# Reshaping a minibinder for YkoF, substitution by substitution

The surface this binder covers is made of two helices, a short strand and neighbouring loops, with acidic side chains set among prolines, small polar residues and an arginine. It belongs to a Bacillales protein with a putative thiamin/hydroxymethyl pyrimidine-binding YkoF domain.

Target sequence: MNNQCGTSPIVGFRFTLSPMTSDFVSVIKGALKETNLQNVWRHTDDVSTVIRGRSEHVFDVAKAVLSHATKTGEHVSMSGTFSVGCPGDTAGDNLLDVTTDPVNGPVSTQYVSSQFALYPLGDAKYMDIIYEEIAFAKERGVFNDSMHYASGIHGDIEPVFSFYEATFDRVRAKTSHVVMTVTFSVNSPSHEGRNDA

Starting minibinder: GVTIRQVLETIKAGDMDEARKLANQLGDSKNMQNAKMYLEVFIDKPKRYKPVVEEVLASDDDDDDKMFANLRAAMWRHSQNPLQ

The predicted pose of the binder on its target:
Amino acid sequence: MNNQCGTSPIVGFRFTLSPMTSDFVSVIKGALKETNLQNVWRHTDDVSTVIRGRSEHVFDVAKAVLSHATKTGEHVSMSGTFSVGCPGDTAGDNLLDVTTDPVNGPVSTQYVSSQFALYPLGDAKYMDIIYEEIAFAKERGVFNDSMHYASGIHGDIEPVFSFYEATFDRVRAKTSHVVMTVTFSVNSPSHEGRNDA
Amino acid sequence: GVTIRQVLETIKAGDMDEARKLANQLGDSKNMQNAKMYLEVFIDKPKRYKPVVEEVLASDDDDDDKMFANLRAAMWRHSQNPLQ
């Protein structure tokens, strides 16, 4: 018997995008217009946007949206939740049959400061899984710091998203229900206000 | 020591286990650690980043700081054009 979550392996990402400029509508609309969304299901409501599809395409689209939004040089925040294992319905399942090749190009170098929290909900050994992925972040060189309720990740957008995709896929290979919350901050004034080396 | 060029040549040759091992031997400078992070990206998705790897390898540069600058430039140029 299926649990009430359904059985689809579709990956979801529900997010908000917040450019810290009075021209934020133009930045958001531009980022979405420049992003190739052909291999994801998408729905936007009055709070956030959700995309669904194969892991490869969901991470590809999330990265492209952030990258396009940051081309302005403005402070941009993106916050959202990646999820697999409890889709609720089958919307977008037709996109599980597409090829895995990404349809958005590489992104230019751009530093990002990020935080994430990992919730491997289908496994009683969830803390071991979390510590393994923190060690993985350190191995990849993207680990910044531990903090209350989250781990700090930093680097250029490409390595950071590559880490997030890899860690998410590693965990979903170990357990059926995975939630990963992320926040990205690009061009934050708080990084520029210190006189440090 | 191990250089960015050596790692990229190993990626091009298709030996990703060796490429990752070599990338872990890059120097400790900020540039080399940033380069390592990108090399891991290329190792994870070699088909996707093949054009970037080939472009960087086309340079005659021997110096790792210049090679990393070339890598950054290649990433920017490919961000302006769709992947093939």
């Amino acid at each position: 018997m299926n649990n009430q979550c359904g059985t689809s392996p579709i990956v979801g990402f529900r997010f908000t995008l917040s450019p810290m400029t009075s021209d934020f509508v133009s930045v958001i609309k531009g980022a979405l217009k420049e992003t190739n969304l052909q291999n994801v299901w998408r729905h936007t409501d009055d709070v956030s946007t959700v995309i669904r599809g194969r892991s490869e395409h969901v991470f590809d689209v999330a990265k492209a949206v952030l990258s396009h939004a940051t081309k302005t040089g403005e402070h941009v925040s993106m916050s959202g939740t990646f999820s697999v294992g409890c889709p609720g319905d089958t919307a977008g399942d037709n996109l599980l049959d597409v090829t895995t090749d990404p349809v958005n190009g590489p992104v230019s170098t751009q530093y990002v400061s990020s935080q994430f929290a990992l919730y491997p909900l289908g496994d009683a050994k969830y803390m071991d899984i979390i510590y393994e992925e923190i060690a993985f972040a350190k191995e990849r060189g993207v680990f910044n710091d531990s903090m209350h309720y989250a781990s700090g990740i930093h680097g250029d957008i490409e390595p950071v998203f590559s880490f997030y995709e890899a860690t998410f896929d590693r965990v979903r290979a170990k357990t059926s229900h995975v939630v990963m919350t992320v926040t990205f901050s690009v061009n934050s004034p708080s990084h520029e206000g210190r006189n440090d080396a | 020591g191990v250089t960015i060029r050596q790692v990229l040549e190993t990626i091009k040759a298709g030996d990703m286990d060796e490429a990752r091992k070599l990338a872990n031997q890059l120097g400790d400078s900020k540039n080399m650690q940033n380069a390592k992070m990108y090399l891991e990206v290329f190792i994870d998705k070699p088909k996707r980043y093949k054009p970037v790897v080939e472009e960087v390898l086309a340079s005659d540069d021997d110096d790792d700081d210049k090679m990393f600058a070339n890598l950054r430039a290649a990433m920017w140029r490919h961000s302006q054009n769709p992947l093939q």

All structures and binding outcomes here are predictions, with no affinity measurements behind them. Each round alters the incumbent, the best design so far. The binder has 84 residues, so higher numbers always belong to the target.

## What do Tyr38Asn, Trp76Asn and Ser79Ala do?

The variant ranks far lower than the starting design. On binder helix 3, Tyr38 hydrogen-bonds to the target's Asp156 and lies against Glu158 and Pro159, a patch the shorter asparagine scarcely reaches. On helix 5, Asn76 gains hydrogen bonds to Thr109, and Ala79 keeps serine's contacts. Losing the tyrosine is the likeliest cause, though it is not tested alone.

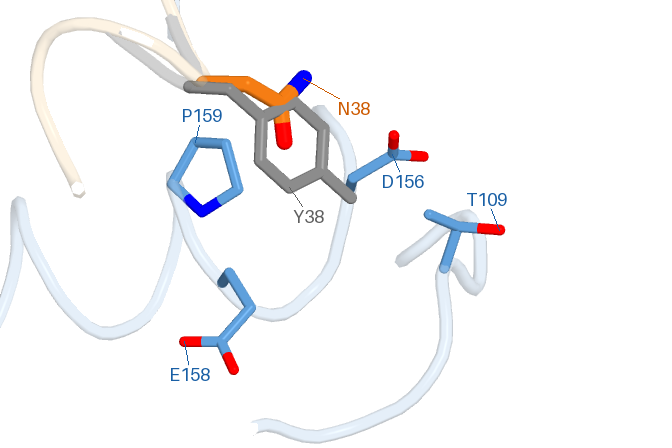
Tyr38Asn near target Asp156, Glu158 and Pro159, with the old side chain gray, the new one orange and target residues blue. Throughout, dashed lines are the polar contacts of just the one model drawn; the text follows the consensus of the predictions, so the two can differ.

## How do Val41Leu, Arg48Met and Tyr49Phe fare?

They make a much poorer predicted binder, so the starting design stays. On helix 4, Met48 rests on a target loop but gives up arginine's salt bridge to target Asp60 and hydrogen bond to the Asn104 backbone. Phe49 lacks the hydroxyl that bonds to Glu158, while Leu41 on helix 3 shifts from Pro159 and Ser162 to Glu158. Any of these could contribute.

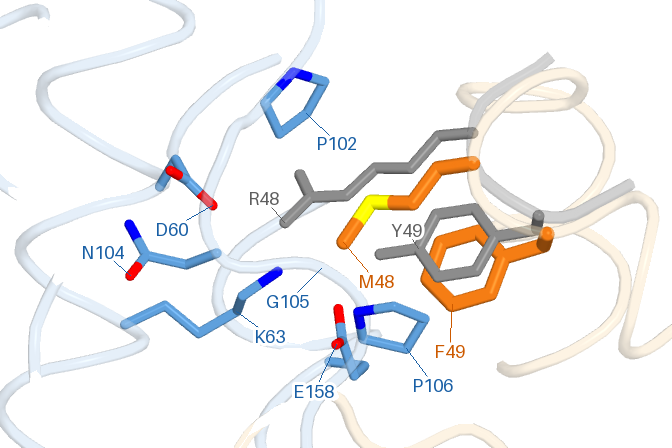
Arg48Met and Tyr49Phe with target Asp60, Pro102, Asn104, Pro106 and Glu158.

## What comes of Gln33Arg and Asp44Trp?

This design ranks higher and becomes the incumbent. On helix 3, Asp44 forms a salt bridge with target Arg140 and a hydrogen bond with Ser162. Tryptophan instead spreads across both residues, plus Glu165 and Ala166. That broad cover plausibly outweighs the lost salt bridges, including those of binder Glu40 and Lys47. Position 33 makes no lasting contact either way, although its contribution cannot be excluded.

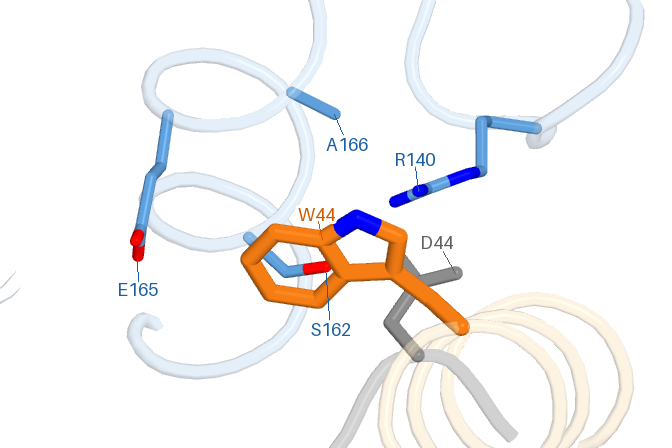
Asp44Trp with target Arg140, Ser162, Glu165 and Ala166.

## Where do Tyr38Phe and Val41Thr lead?

The pair ranks far below the incumbent, and no reliable bound arrangement emerges. Phenylalanine keeps the ring at position 38 but cannot hydrogen-bond to target Asp156. Threonine adds a hydroxyl where valine meets Glu158, Pro159 and Ser162. This round alone cannot separate the two effects.

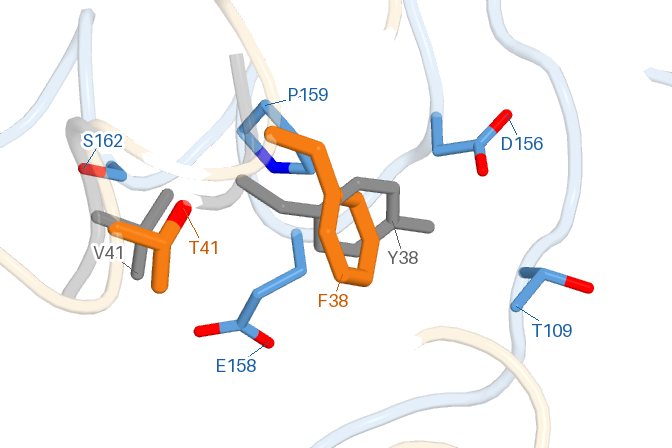
Tyr38Phe and Val41Thr overlaid on the earlier pose, near target Asp156, Pro159 and Ser162.

## What happens with Arg20Tyr and Tyr38His?

The result is a far poorer predicted binder that cannot be placed on the target with confidence. Arg20, on helix 2, only grazes target Glu139 in the incumbent, so suspicion falls on position 38. Histidine is aromatic and polar, but may be too short to reproduce tyrosine's bond to Asp156.

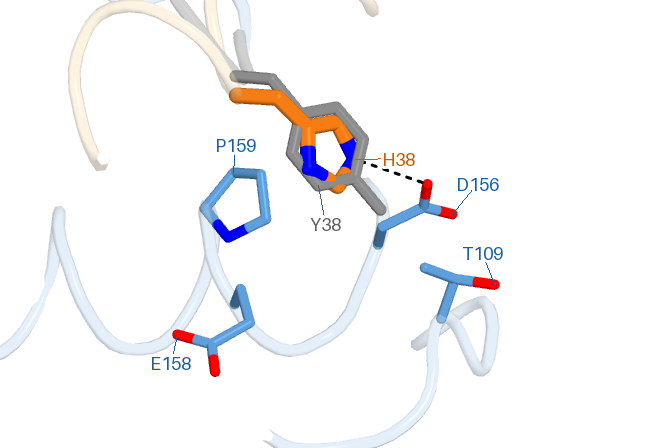
Tyr38His beside target Asp156, Glu158 and Pro159.

## How does the design respond to Tyr38Arg and Met75Arg?

It ranks far lower, with no dependable model of the complex. The substitutions remove Tyr38's fit against target Asp156 and Pro159, along with the helix 5 methionine that rests on Glu158. Arginines might seem suited to this acidic patch, but opposite charge apparently cannot replace those shapes.

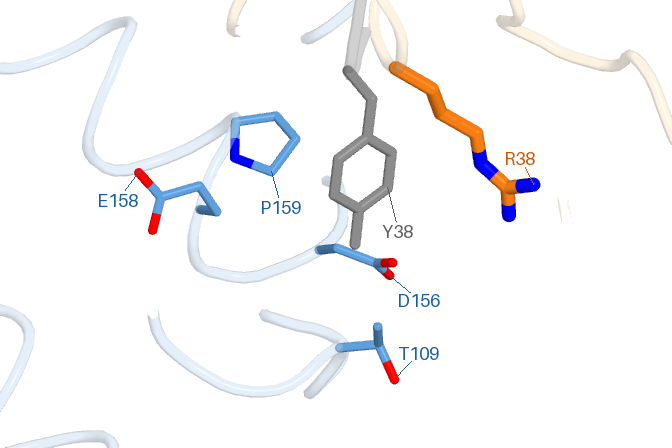
Tyr38Arg superimposed on the earlier pose, with target Asp156, Glu158 and Pro159.

## What follows from Met37Ala, Trp44Asp and Ser79Ala?

The variant ranks lower and is dropped. Met37 on helix 3 covers target Gly141, Val142, Gly155 and Pro159, whereas alanine reaches only the proline. Asp44 recovers its salt bridge to Arg140 but loses tryptophan's broad contact, and Ala79 still touches Val107. Reduced packing along helix 3 is the probable cost.

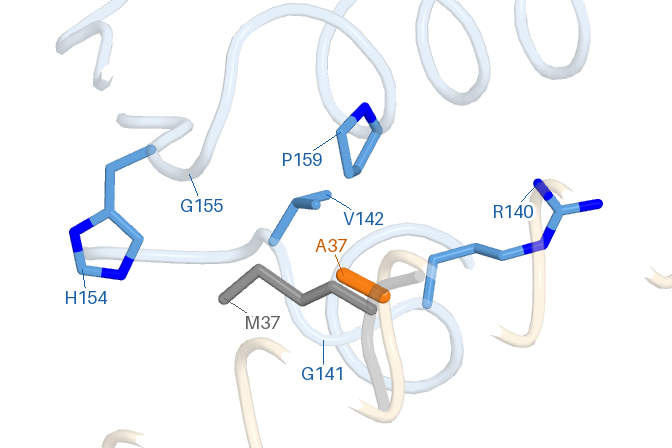
Met37Ala with target Gly141, Val142, Gly155 and Pro159.

## And Met37Ala with Glu40Leu and Leu83Ser?

This too is a poorer predicted binder. Ala37 again retains only target Pro159, and Ser83 in the binder's tail lets go of Pro106. Leu40 lies against Arg140 as glutamate does, but Trp44 loses its contact with that arginine. With packing thinned in several places, no single substitution can be blamed.

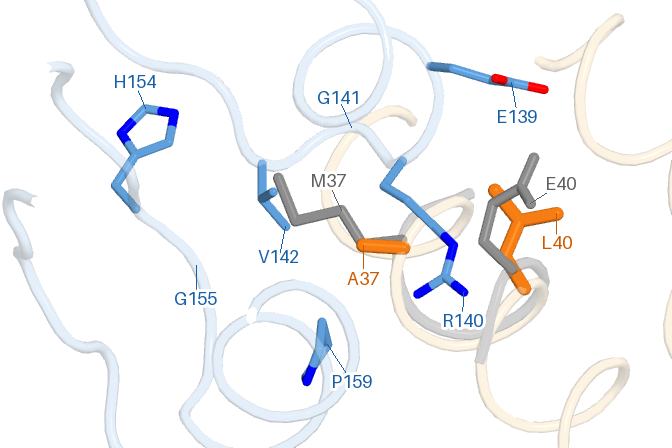
Met37Ala and Glu40Leu near target Arg140, Gly141, Val142 and Pro159.

## What does Trp76Asn do alone?

It ranks higher, giving a new incumbent. The bulky tryptophan on helix 5 merely brushes target Ser108. Asparagine settles against that serine and hydrogen-bonds to both the backbone and side chain of Thr109, so a small amide seems to suit this polar loop. The first round's loss therefore probably came from its other substitutions.

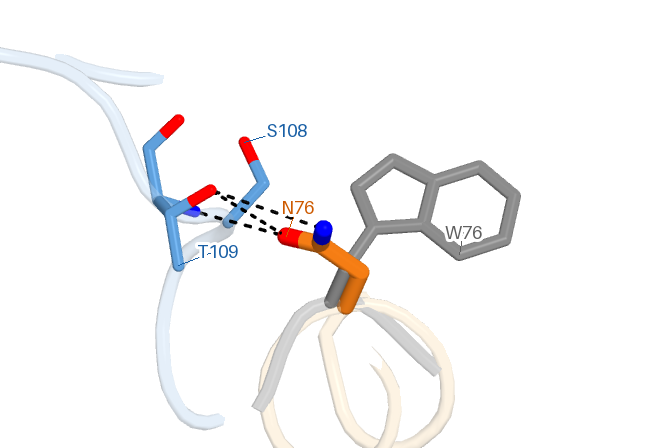
Trp76Asn beside target Ser108 and Thr109.

## How do Val41Gln, Trp44Arg and Pro82Asn turn out?

Together they rank far lower, leaving the binder's placement uncertain. Glutamine may be too long for valine's spot against target Pro159 and Ser162, and Arg44 would replace a well-packed ring with positive charge beside Arg140. Pro82, in the tail, has little contact to lose.

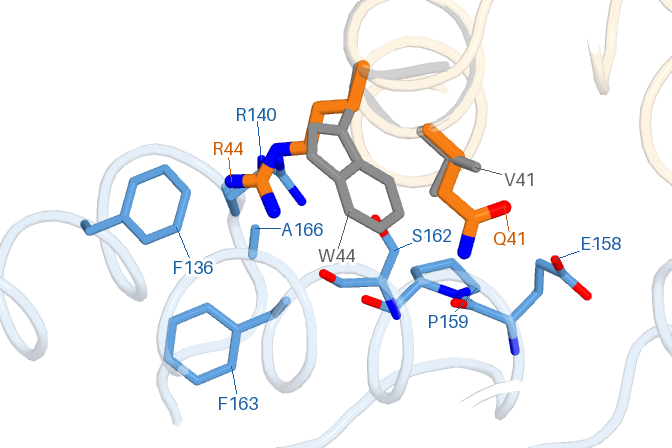
Val41Gln and Trp44Arg overlaid on the earlier pose, with target Arg140, Pro159, Ser162 and Ala166.

## What is the effect of Arg72Glu?

This single substitution yields a much poorer predicted binder. Arg72 on helix 5 leans on target Thr109, which glutamate hardly reaches. The reversed charge may also be unwelcome near Asp196. A salt bridge gained between binder Lys45 and target Glu165 does not compensate.

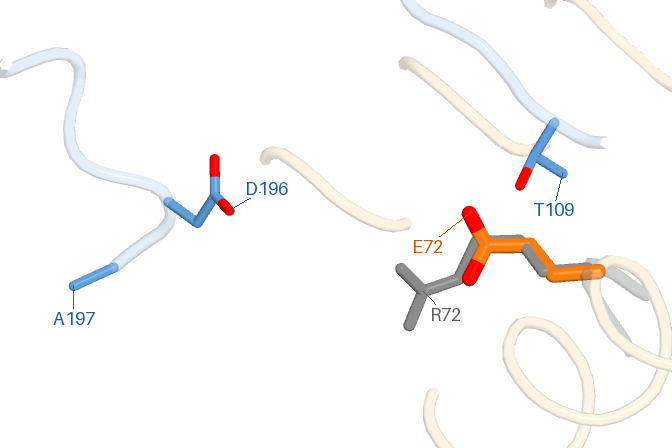
Arg72Glu with target Thr109, Asp196 and Ala197.

## What about Lys36Tyr, Phe68Asn and Arg72Trp?

The design ranks far lower, and its bound position is unresolved. It gives up Lys36's hydrogen bond to the target's Glu139 backbone and Arg72's contact with Thr109. Phe68 has no stable target contact, though replacing it could disturb helix 5. The previous round makes the loss of Arg72 a reasonable suspect.

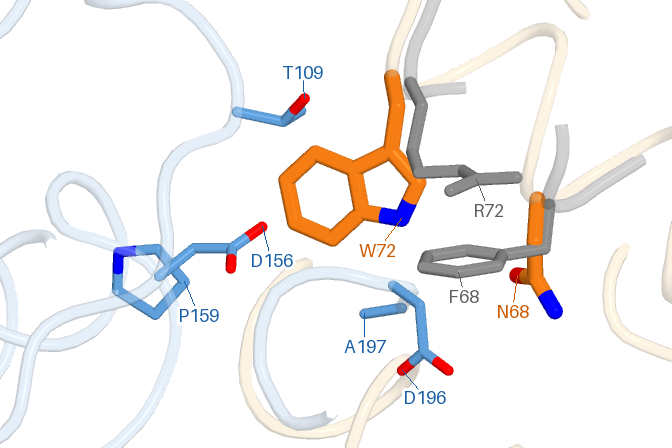
Arg72Trp and Phe68Asn superimposed on the earlier pose, near target Thr109, Asp156 and Asp196.

## Where do Glu40Tyr and Pro82Ile leave the design?

It ranks about level with the incumbent, which stays. Tyr40 on helix 3 keeps glutamate's contact with target Arg140 and adds packing and a hydrogen bond to Glu139. Ile82 loses proline's faint touch on the target loop. The contacts do not explain why the additions bring no gain.

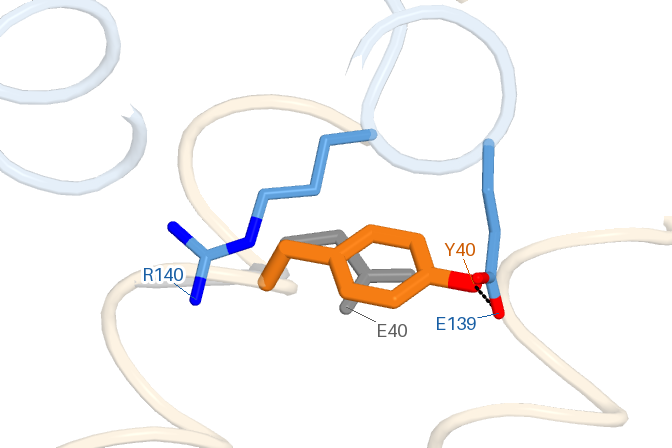
Glu40Tyr beside target Glu139 and Arg140.

## What if Glu40Tyr comes with Val41Thr and Ser79Ala?

The combination is a better predicted binder, and all three substitutions carry forward. Tyr40 again engages target Glu139 and Arg140. Thr41, similar in size to valine, trades contact with Pro159 for a hydrogen bond to Ser162, while Ala79 preserves packing against Val107 and Ser108. Lys36 loses its backbone bond, and Met37 leaves Gly141.

No substitution earns sole credit, but threonine's acceptance here points to Tyr38Phe as the problem in their earlier pairing.

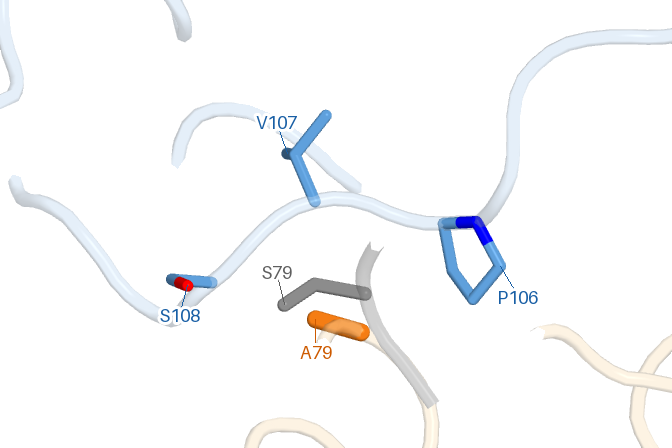
Ser79Ala with target Pro106, Val107 and Ser108.

## How do Arg48Val, Asp64Asn and Lys66Arg compare?

The ranking is essentially unchanged, and the incumbent is kept. Valine touches target Pro102 just as arginine does, suggesting that position 48 needs no charge in this design. Positions 64 and 66, on helix 5, make no persistent target contact before or after.

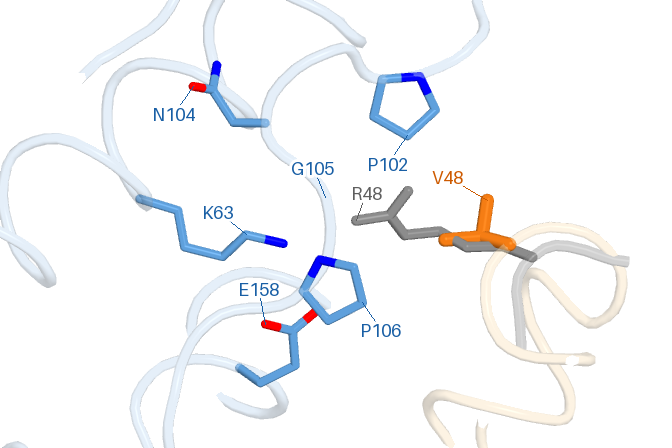
Arg48Val near target Lys63, Pro102 and Pro106.

## What does Tyr40Arg bring?

The variant ranks far lower, with no trustworthy placement on the target. It removes tyrosine's ring and hydroxyl from their contacts with Glu139 and Arg140. Repulsion from Arg140 is a plausible reason, since glutamate, leucine and tyrosine can all sit against it.

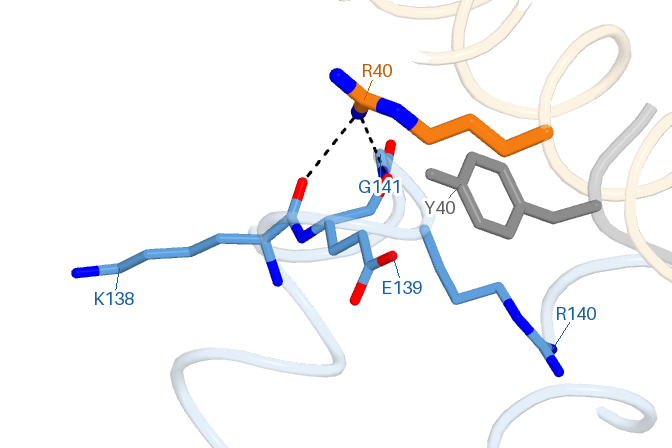
Tyr40Arg with target Lys138, Glu139 and Arg140.

## Gln33Arg, Glu40Tyr, Val41Thr, Asp44Trp, Trp76Asn and Ser79Ala together

The best design overall comes from round 14. It carries these six substitutions, ranks far higher than the start and has a confidently predicted interface.

Final sequence: GVTIRQVLETIKAGDMDEARKLANQLGDSKNMRNAKMYLYTFIWKPKRYKPVVEEVLASDDDDDDKMFANLRAAMNRHAQNPLQ

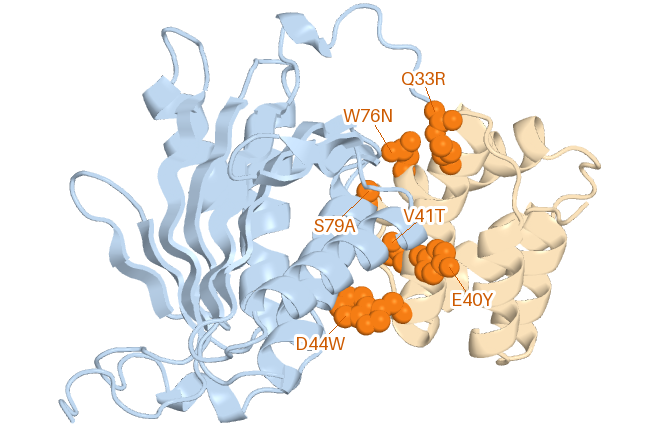
The final complex, with the target pale blue, the binder pale orange and side chains that differ from the start as orange spheres.

## What does this target want from a binder?

The predictions favor an interface built around binder helix 3. Tyr38 supplies a ring against target Pro159 and a hydroxyl for Asp156, and every variant replacing it ranks far lower, though always alongside other substitutions. Around it, the favored set is a long nonpolar Met37, a broad aromatic Trp44, a compact Thr41 bonding to Ser162, and Tyr40 across Glu139 and Arg140.

On helix 5, the models prefer Arg72 and a small hydrogen-bonding Asn76 at target Thr109, with a small residue at 79. Binder Tyr49 and Met75 hold on to Glu158, while position 48 appears more tolerant.

The clearest things to avoid are glutamate at 72 and arginine at 40, each enough alone to make a far poorer predicted binder. Designs that shrink Met37, replace Trp44 or lengthen residue 41 also rank lower. Although this surface is acidic, the predictions tend to favor close packing and well-placed hydrogen bonds over simply adding positive charge.